# Tuning a minibinder against a pyridoxamine 5'-phosphate oxidase family protein

The target, a member of this family from Actinomycetes, has the sequence: MLDAAVRIVRARPYGSLATTDADGRPRVRIVQHLAVEDDATVWFGTSPRTRKAAELTARPEVCYSVLRDDGKASAYAALYARAEVIADPAELRARWIDELAPFFPAGPAGGDIVLVRLAPHRVEVLDFGAGIHPDPFGLAAAITERGPGGWA

The 72-residue starting binder is: MRRFSRRLRRLLTREERRRLRRAVRFLLRKMEPEFALQVLIDNAEDLFGRYVTDEELSAIADYLYEVYEEMQ

Computed backbone of the complex, before any changes:
Amino acid sequence: MLDAAVRIVRARPYGSLATTDADGRPRVRIVQHLAVEDDATVWFGTSPRTRKAAELTARPEVCYSVLRDDGKASAYAALYARAEVIADPAELRARWIDELAPFFPAGPAGGDIVLVRLAPHRVEVLDFGAGIHPDPFGLAAAITERGPGGWA
Amino acid sequence: MRRFSRRLRRLLTREERRRLRRAVRFLLRKMEPEFALQVLIDNAEDLFGRYVTDEELSAIADYLYEVYEEMQ
């Protein structure tokens, strides 16, 4: 369920971004997302000089995952997405949040930050608290994929 | 009294030390030190706009816990 994934991502400010390095091996790191759209598009900022920025540019198919573990029913969303790196200061200014300032003190026009847009084409959700588990044991996630006519 | 160790002053520029101090204080206001450290380490390249060595990461970790103890 797309709306269930959006709720999980919005409940946590951080997620795990998985990328592929130049040797074809997976790499993962914590990222703070800036925004999550109703279509599960995720935005974050990063330095264009980082390894992750180079990996996203070279191999834009990624996975962004969020675990909500608040001591009640755990929930998990995985967003399989294509990344786009955006250097436009107007886009950066539009999505700027206070959490960026310690990492990028020159601001949205300072040249030390780019935006990354993660446009998902497949979303997997498991959320027992919301009744989103296709089987009673949660052995498989609920899956929705983007097709020519929209999400299915 | 100086807040940066001789090791940090050798490894990081003045601007990098300023960014480090701001990032550490920001993170420690919001989260437990263990998670703050993981976020800082995972995002050190963003912070400095360059590759960050293991020696630098070690010094950064020590600094984070020193700041944490001062805030108690």
């Amino acid at each position: 369920m797309l709306d269930a994934a959006v709720r999980i991502v919005r409940a946590r400010p951080y997620g795990s971004l998985a990328t592929t390095d130049a040797d074809g091996r997976p790499r993962v790191r914590i990222v703070q997302h800036l925004a999550v759209e109703d279509d599960a598009t995720v935005w974050f900022g990063t330095s264009p000089r980082t390894r992750k920025a180079a990996e996203l540019t070279a191999r834009p198919e990624v996975c962004y995952s969020v675990l909500r573990d608040d001591g009640k029913a755990s929930a998990y969303a995985a967003l399989y997405a294509r990344a786009e790196v955006i250097a436009d200061p107007a886009e950066l200014r539009a999505r700027w949040i206070d959490e960026l300032a310690p990492f990028f003190p020159a601001g949205p026009a300072g040249g030390d930050i780019v935006l990354v847009r993660l446009a998902p084409h497949r979303v997997e959700v498991l959320d027992f608290g919301a009744g989103i588990h296709p089987d009673p044991f949660g052995l498989a996630a609920a899956i929705t994929e983007r097709g020519p006519g929209g999400w299915a | 009294m100086r807040r940066f160790s001789r090791r940090l002053r050798r490894l990081l520029t003045r601007e990098e030390r300023r960014r480090l101090r701001r990032a550490v204080r920001f993170l420690l206001r919001k989260m437990e030190p263990e998670f703050a450290l993981q976020v800082l380490i995972d995002n050190a390249e963003d912070l400095f706009g360059r590759y960050v060595t293991d020696e630098e990461l070690s010094a950064i970790a020590d600094y984070l816990y020193e700041v944490y103890e001062e805030m108690q």

The site on the target includes strand residues Tyr14 and Ile30, a stretch from Thr46 to Lys52, a hydrophobic run from Pro102 to Pro105, and Asp112. The binder meets it mainly with its second and third helices.

Every structure and binding outcome here comes from computation rather than experiment. Each mutant is compared with the parent, meaning the best design so far.

## What does G49S do in the loop after helix 3?

It is expected to help greatly. The binder's Gly49 only grazes the target's Ser47 and Arg49, whereas serine hydrogen bonds to both and adds a backbone hydrogen bond to Arg49. The binder's Tyr51 also gains packing against the target's Arg49 and Thr50. A small hydroxyl seems well suited to this polar loop, and the mutant becomes the parent.

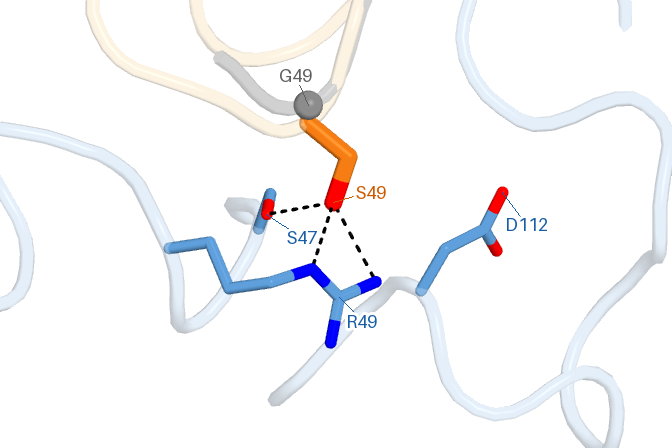
G49S near the target's Ser47, Arg49 and Asp112, with the old side chain gray, the new one orange and target residues blue. These views use one predicted model apiece and draw its polar contacts as dashes; the discussion ignores those that don't recur across predictions.

## How does R22E+D42Q fare?

The pair is predicted to be very harmful, leaving no reliable binding pose. In the parent, Arg22 on helix 2 just brushes the target's Pro102 and Pro105. Asp42 on helix 3 packs against the target's Arg29 and Ile30 and hydrogen bonds to the Ile30 backbone. Disturbing that closer fit could explain the loss, but the substitutions cannot be separated.

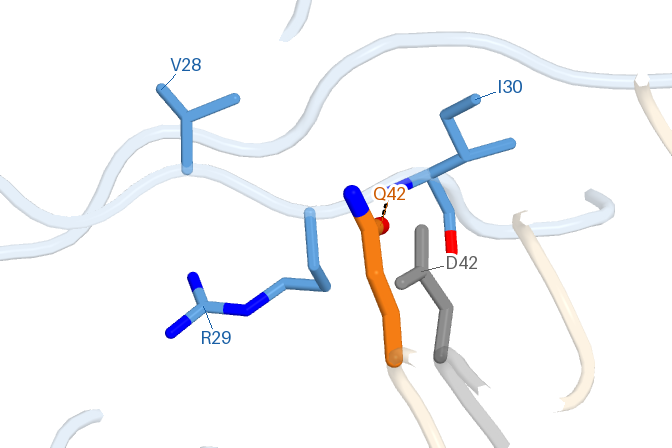
D42Q beside the target's Val28, Arg29 and Ile30.

## What comes of P33V+Y51R?

This mutant is expected to be a stronger binder, and both substitutions carry forward. Position 33, in helix 3, makes no lasting target contact as either residue. In the loop, the binder's new Arg51 keeps tyrosine's packing on the target's Thr50 and Arg51 but loses Arg49.

The binder's Ser49 now packs against and hydrogen bonds to the target's Asp112, while its Glu45 gives up packing and a salt bridge with the target's Arg51. The new hydrogen bond may outweigh those losses, though neither substitution can claim the credit alone.

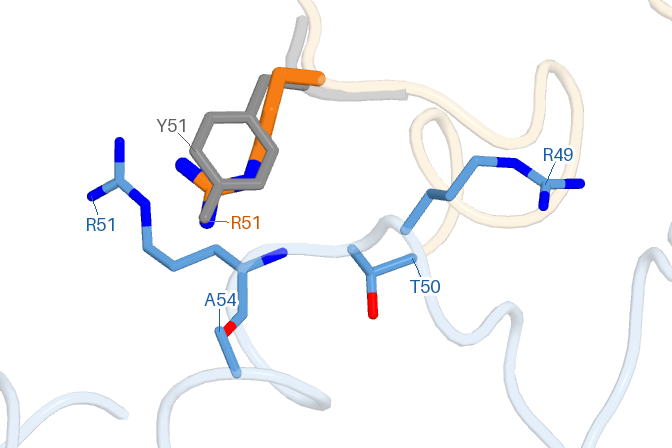
Y51R with the target's Arg49, Thr50, Arg51 and Ala54.

## What about F26H on helix 2?

F26H is predicted to be helpful and joins the parent. Phenylalanine packs on the target's Glu99 and Pro102, and histidine keeps only Pro102. A smaller, more polar ring may sit more comfortably near an acidic residue, but the contacts do not explain the gain.

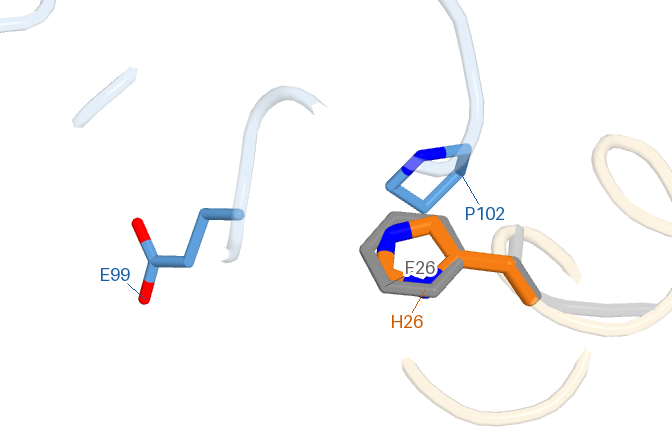
F26H next to the target's Glu99 and Pro102.

## How does helix 3 respond to Q38I?

The substitution is expected to hurt. Isoleucine packs on the target's Ile30 just as glutamine does, but the binder's Phe35 loses its own contact with Ile30. The branched side chain may interfere with its neighbor's packing.

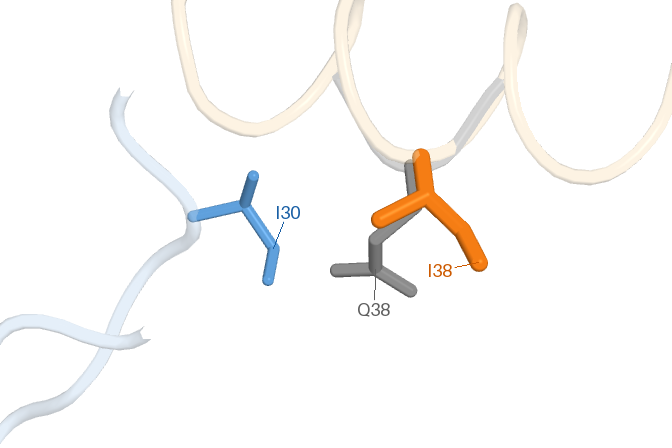
Q38I against the target's Ile30.

## What is the effect of L47Q?

The mutant is expected to be a much weaker binder. Glutamine still reaches the target's Phe103 from helix 3, but a polar amide is probably a poor substitute for leucine against an aromatic ring. The binder's Ser49 also loses its hydrogen bond to the target's Asp112, and a new contact between the binder's Val39 and the target's Ile30 does not compensate.

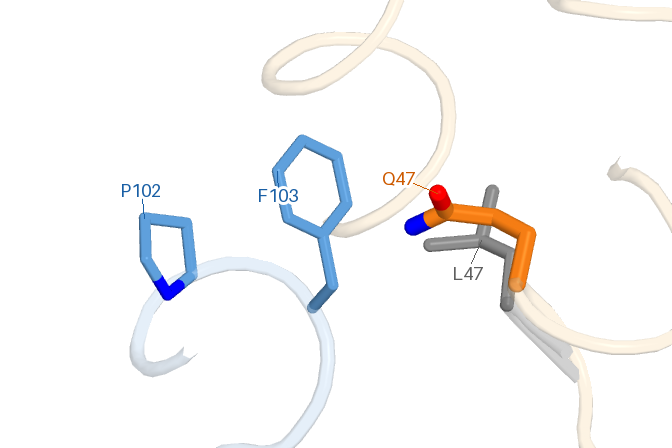
L47Q beside the target's Pro102 and Phe103.

## What happens with S49T?

It is predicted to be very harmful. Threonine keeps the backbone hydrogen bond to the target's Arg49 and the packing on Asp112, but loses serine's side-chain hydrogen bonds to Ser47, Arg49 and Asp112. Its extra methyl group may keep the hydroxyl from pointing toward those partners.

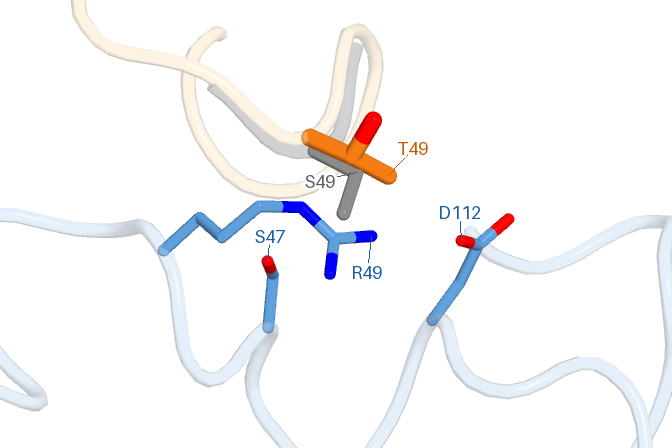
S49T among the target's Ser47, Arg49 and Asp112.

## Where does N43R leave the design?

N43R is predicted to be harmless but no improvement, so the parent stays. Arginine trades asparagine's hydrogen bond to the target's Ile30 backbone for one to Gln32, and still packs on Phe103. Nearby on helix 3, Val39 and Asp42 gain contact with the target's Ile30. One polar link seems to stand in for another.

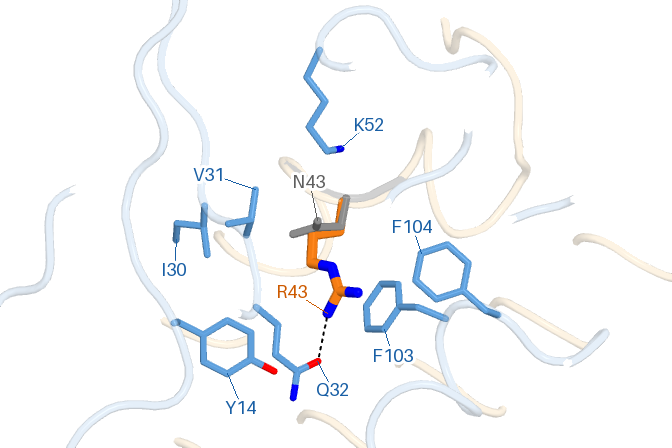
N43R with the target's Tyr14, Ile30, Gln32 and Phe103 among the surrounding residues.

## How does the loop take S49G+R51Y?

These two reversions are expected to hurt badly. Glycine loses the hydrogen bonds to the target's Ser47, Arg49 and Asp112, and the binder's Leu27 slips off the target's Phe103. Tyrosine packs on the target's Arg51 but not Thr50. Removing the binder's arginine does relieve a close pairing of positive charges, and its Glu45 regains the salt bridge to the target's Arg51. The lost hydrogen bonds plausibly matter more, although this pair cannot establish that.

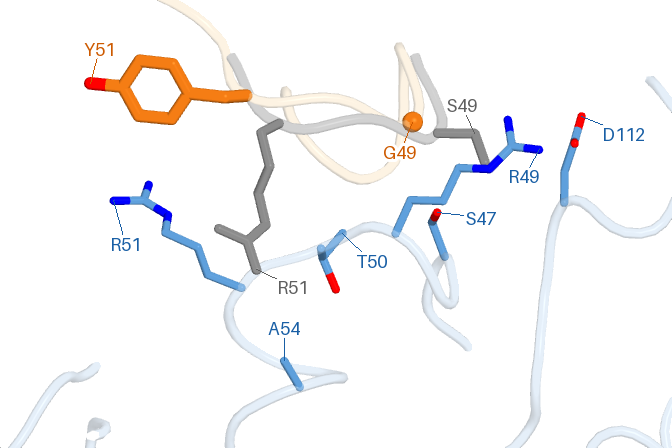
S49G+R51Y with the target's Ser47, Arg49, Thr50, Arg51, Ala54 and Asp112.

## What does F35E+D46N do to helix 3?

The result is expected to be a far weaker binder, with no convincing placement on the target. The parent's Phe35 covers the target's Tyr14 and Ile30. Its Asp46 hydrogen bonds to the target's Thr46 and the Ser47 backbone, packs on Thr46 and Phe104, and forms a salt bridge with Lys52. Either charging the hydrophobic contact or neutralizing the salt bridge could be responsible.

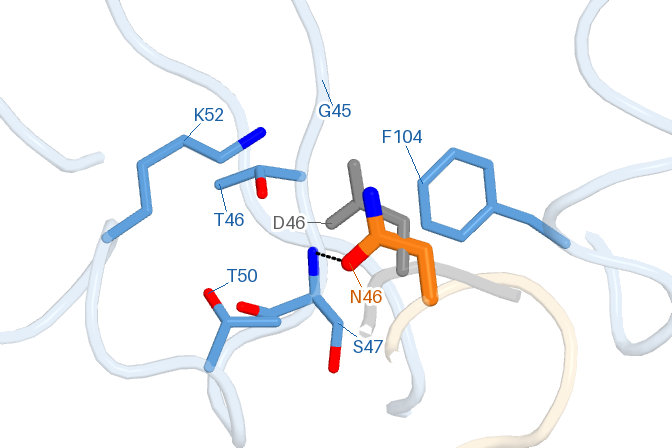
D46N near the target's Thr46, Ser47, Lys52 and Phe104.

## And E45S?

It is predicted to be harmful. Serine keeps this helix 3 position's packing on the target's Thr50 but loses glutamate's hydrogen bond to the backbone of the target's Arg51. It is probably too short, and it also removes a negative charge from a basic neighborhood.

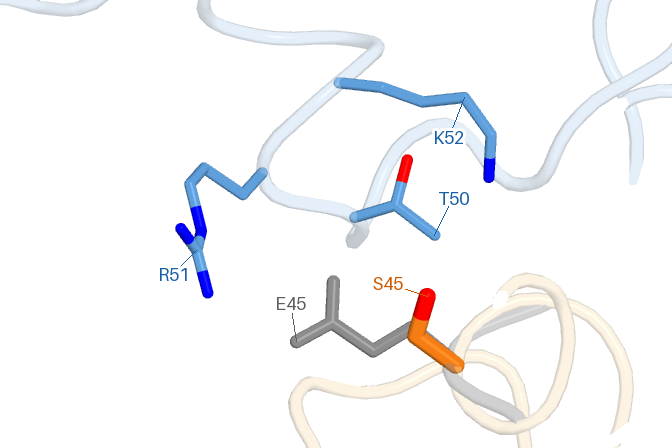
E45S beside the target's Thr50, Arg51 and Lys52.

## How does Q38F compare?

Q38F is expected to hurt. The ring makes only glancing contact with the target's Ile30, where glutamine packs against it. With isoleucine also unfavorable, this position appears to suit a slim, flexible side chain better than a hydrophobic, bulky one.

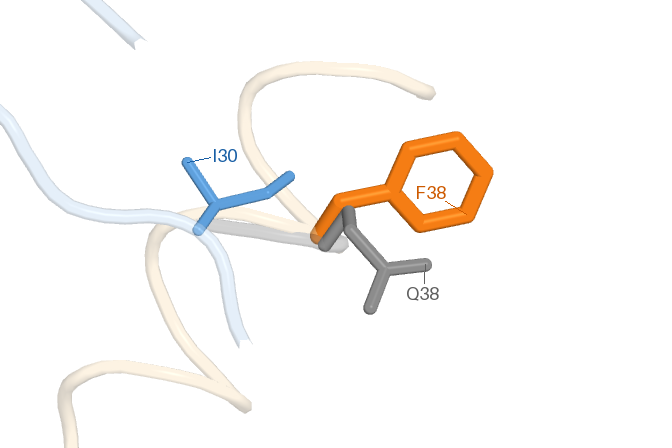
Q38F near the target's Ile30.

## What does S49G do alone?

On its own, it is predicted to be very harmful. The backbone hydrogen bond to the target's Arg49 survives, but the side-chain bonds to Ser47, Arg49 and Asp112 vanish, along with the Asp112 packing. The binder's His26 gains contact with the target's Glu99, and its Glu45 recovers the salt bridge to the target's Arg51, yet these fall short. Losing the serine is therefore enough for a large predicted drop.

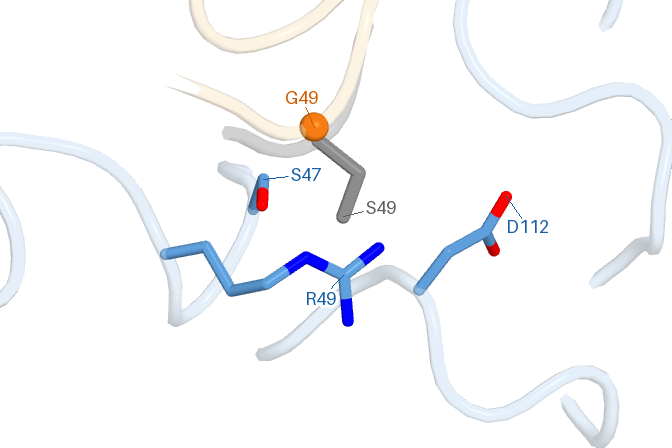
S49G with the target's Ser47, Arg49 and Asp112.

## What follows from R2H?

R2H is expected to make little difference and is not kept. Neither residue holds a contact with the target from this loop at the binder's N-terminus, which fits the flat result.

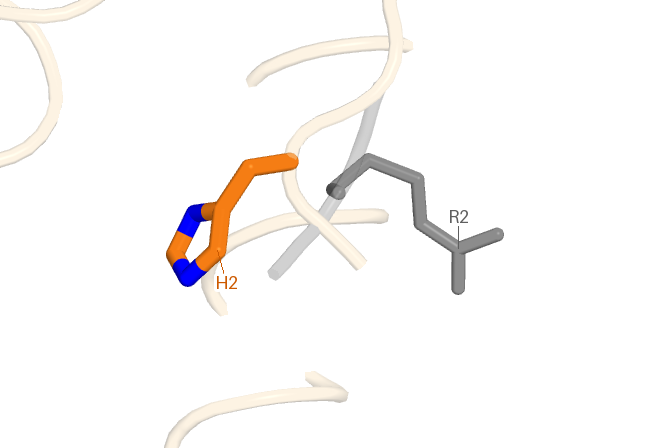
R2H, with no target residue close enough to draw.

## How does F35E+N43A turn out?

The pair is expected to hurt severely. Glutamate finds a salt bridge with the target's Arg12 but abandons phenylalanine's packing on Tyr14 and Ile30. Alanine still touches the target's Phe103 but cannot replace the hydrogen bond to the Ile30 backbone. The binder's Ser49 also loses its hydrogen bond to the target's Asp112. Both mutants containing F35E fare badly, but neither isolates it.

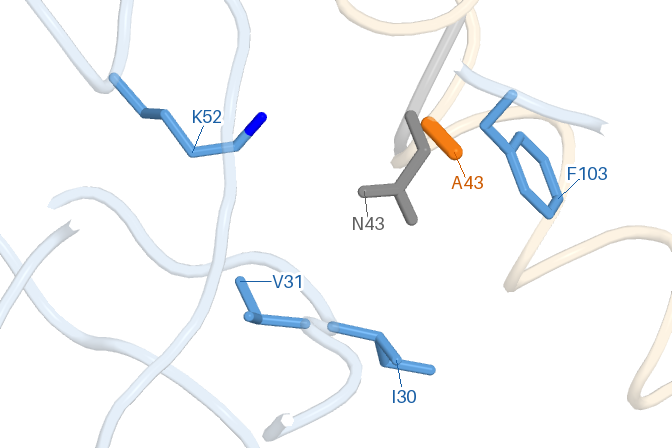
N43A with the target's Ile30, Val31, Lys52 and Phe103.

## What does N43V change?

This mutant is expected to be a weaker binder. Valine packs on the target's Phe103 but loses the hydrogen bond to the Ile30 backbone. Extra packing, from the binder's His26 onto Phe103 and its Val39 and Asp42 onto Ile30, does not make up for it. Since arginine is tolerated, the position seems to need a side chain that can hydrogen bond.

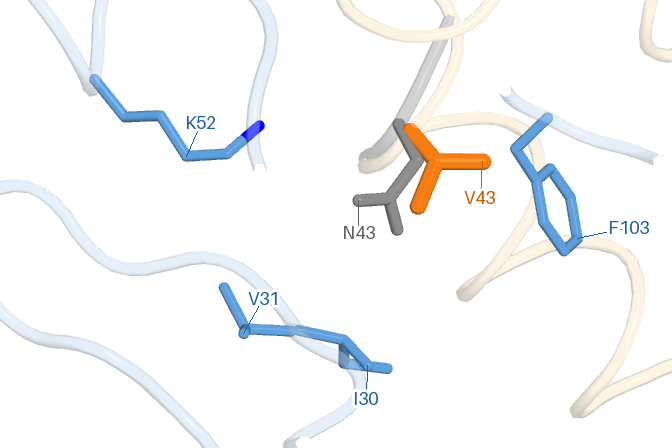
N43V near the target's Ile30, Val31, Lys52 and Phe103.

## What is the outcome of R19E+E45R?

Together these charge reversals are predicted to be very harmful, and no dependable pose emerges. The parent's Arg19, on helix 2, packs on the target's Pro105 and forms a salt bridge with Asp112. Its Glu45 hydrogen bonds to the backbone of the target's Arg51. Each reversal would bring like charges together, so either or both may be at fault.

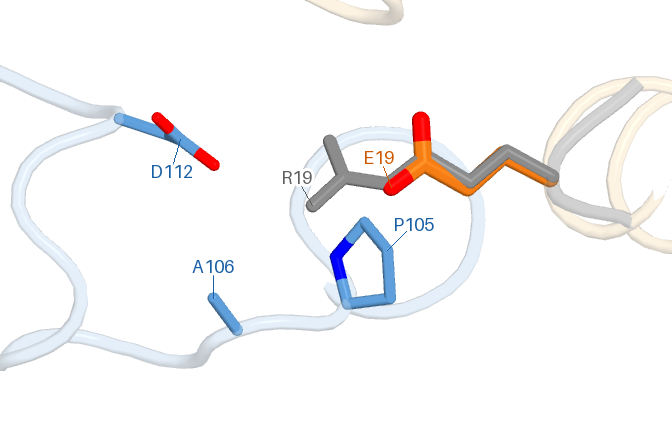
R19E laid onto the parent's pose, with the target's Pro105, Ala106 and Asp112.

## How does R22Q play out?

It is predicted to be harmless, with no gain, and the parent stands. Arginine only skims the target's Ala101, Pro102 and Pro105, and glutamine makes no lasting contact. The positive charge seems dispensable, although this does not show that glutamate would be tolerated.

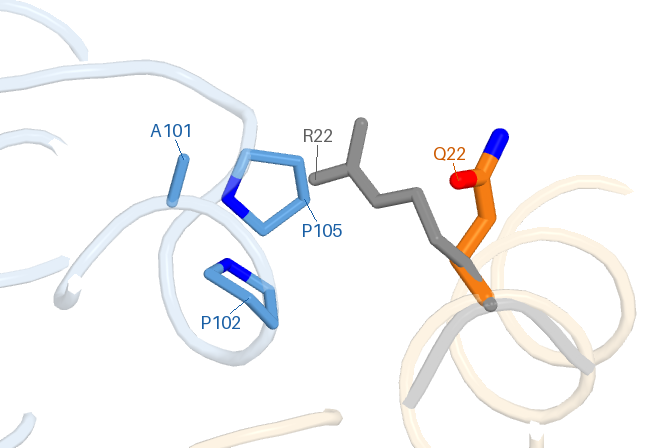
R22Q near the target's Ala101, Pro102 and Pro105.

## What about L47M?

L47M is expected to hurt greatly. Methionine still packs on the target's Phe103, but the binder's Ser49 loses both its hydrogen bond and its packing with the target's Asp112. Glutamine costs the same hydrogen bond, so hydrophobicity alone seems insufficient. Leucine's shape may help position the following loop.

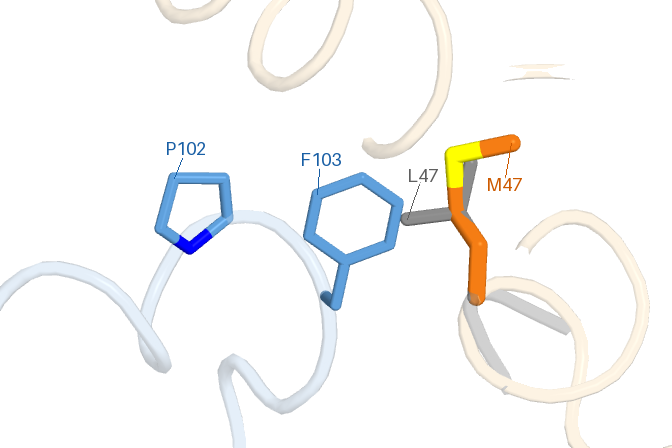
L47M beside the target's Pro102 and Phe103.

## What this target wants from a binder

The best design carries F26H+P33V+G49S+Y51R and is expected to be a much stronger binder than the start, with a confidently modelled interface.

Its sequence is: MRRFSRRLRRLLTREERRRLRRAVRHLLRKMEVEFALQVLIDNAEDLFSRRVTDEELSAIADYLYEVYEEMQ

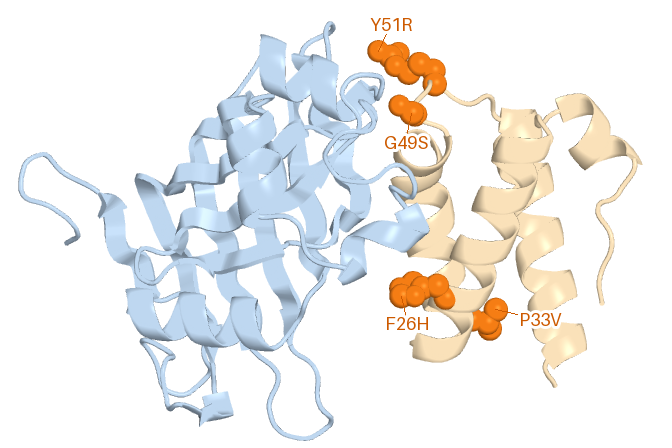
The final complex, with the target pale blue, the binder pale orange and side chains that differ from the start as orange spheres.

The predictions most clearly favor serine at binder position 49, hydrogen bonding to the target's Ser47, Arg49 and Asp112, and leucine at 47 against the target's Phe103. Even similar side chains, threonine and methionine respectively, are costly. They also favor a hydrogen-bonding residue at binder position 43, glutamate over serine at 45, glutamine over bulky hydrophobics at 38, and histidine over phenylalanine at 26. Val33 and the binder's Arg51 are supported only as a pair.

The modelled interface also rests on the binder's Phe35 over the target's Tyr14 and Ile30, its Asp42 at the Ile30 backbone, and salt bridges from its Asp46 and Arg19 to the target's Lys52 and Asp112. These were changed only in pairs, but all those pairs fare badly, so keeping them is the cautious choice. Binder positions 2 and 22 appear to offer some freedom. Overall, the predictions argue against reversing charges that complement the target, trading hydrogen bonds for hydrophobic bulk, or disturbing the loop around the binder's Ser49.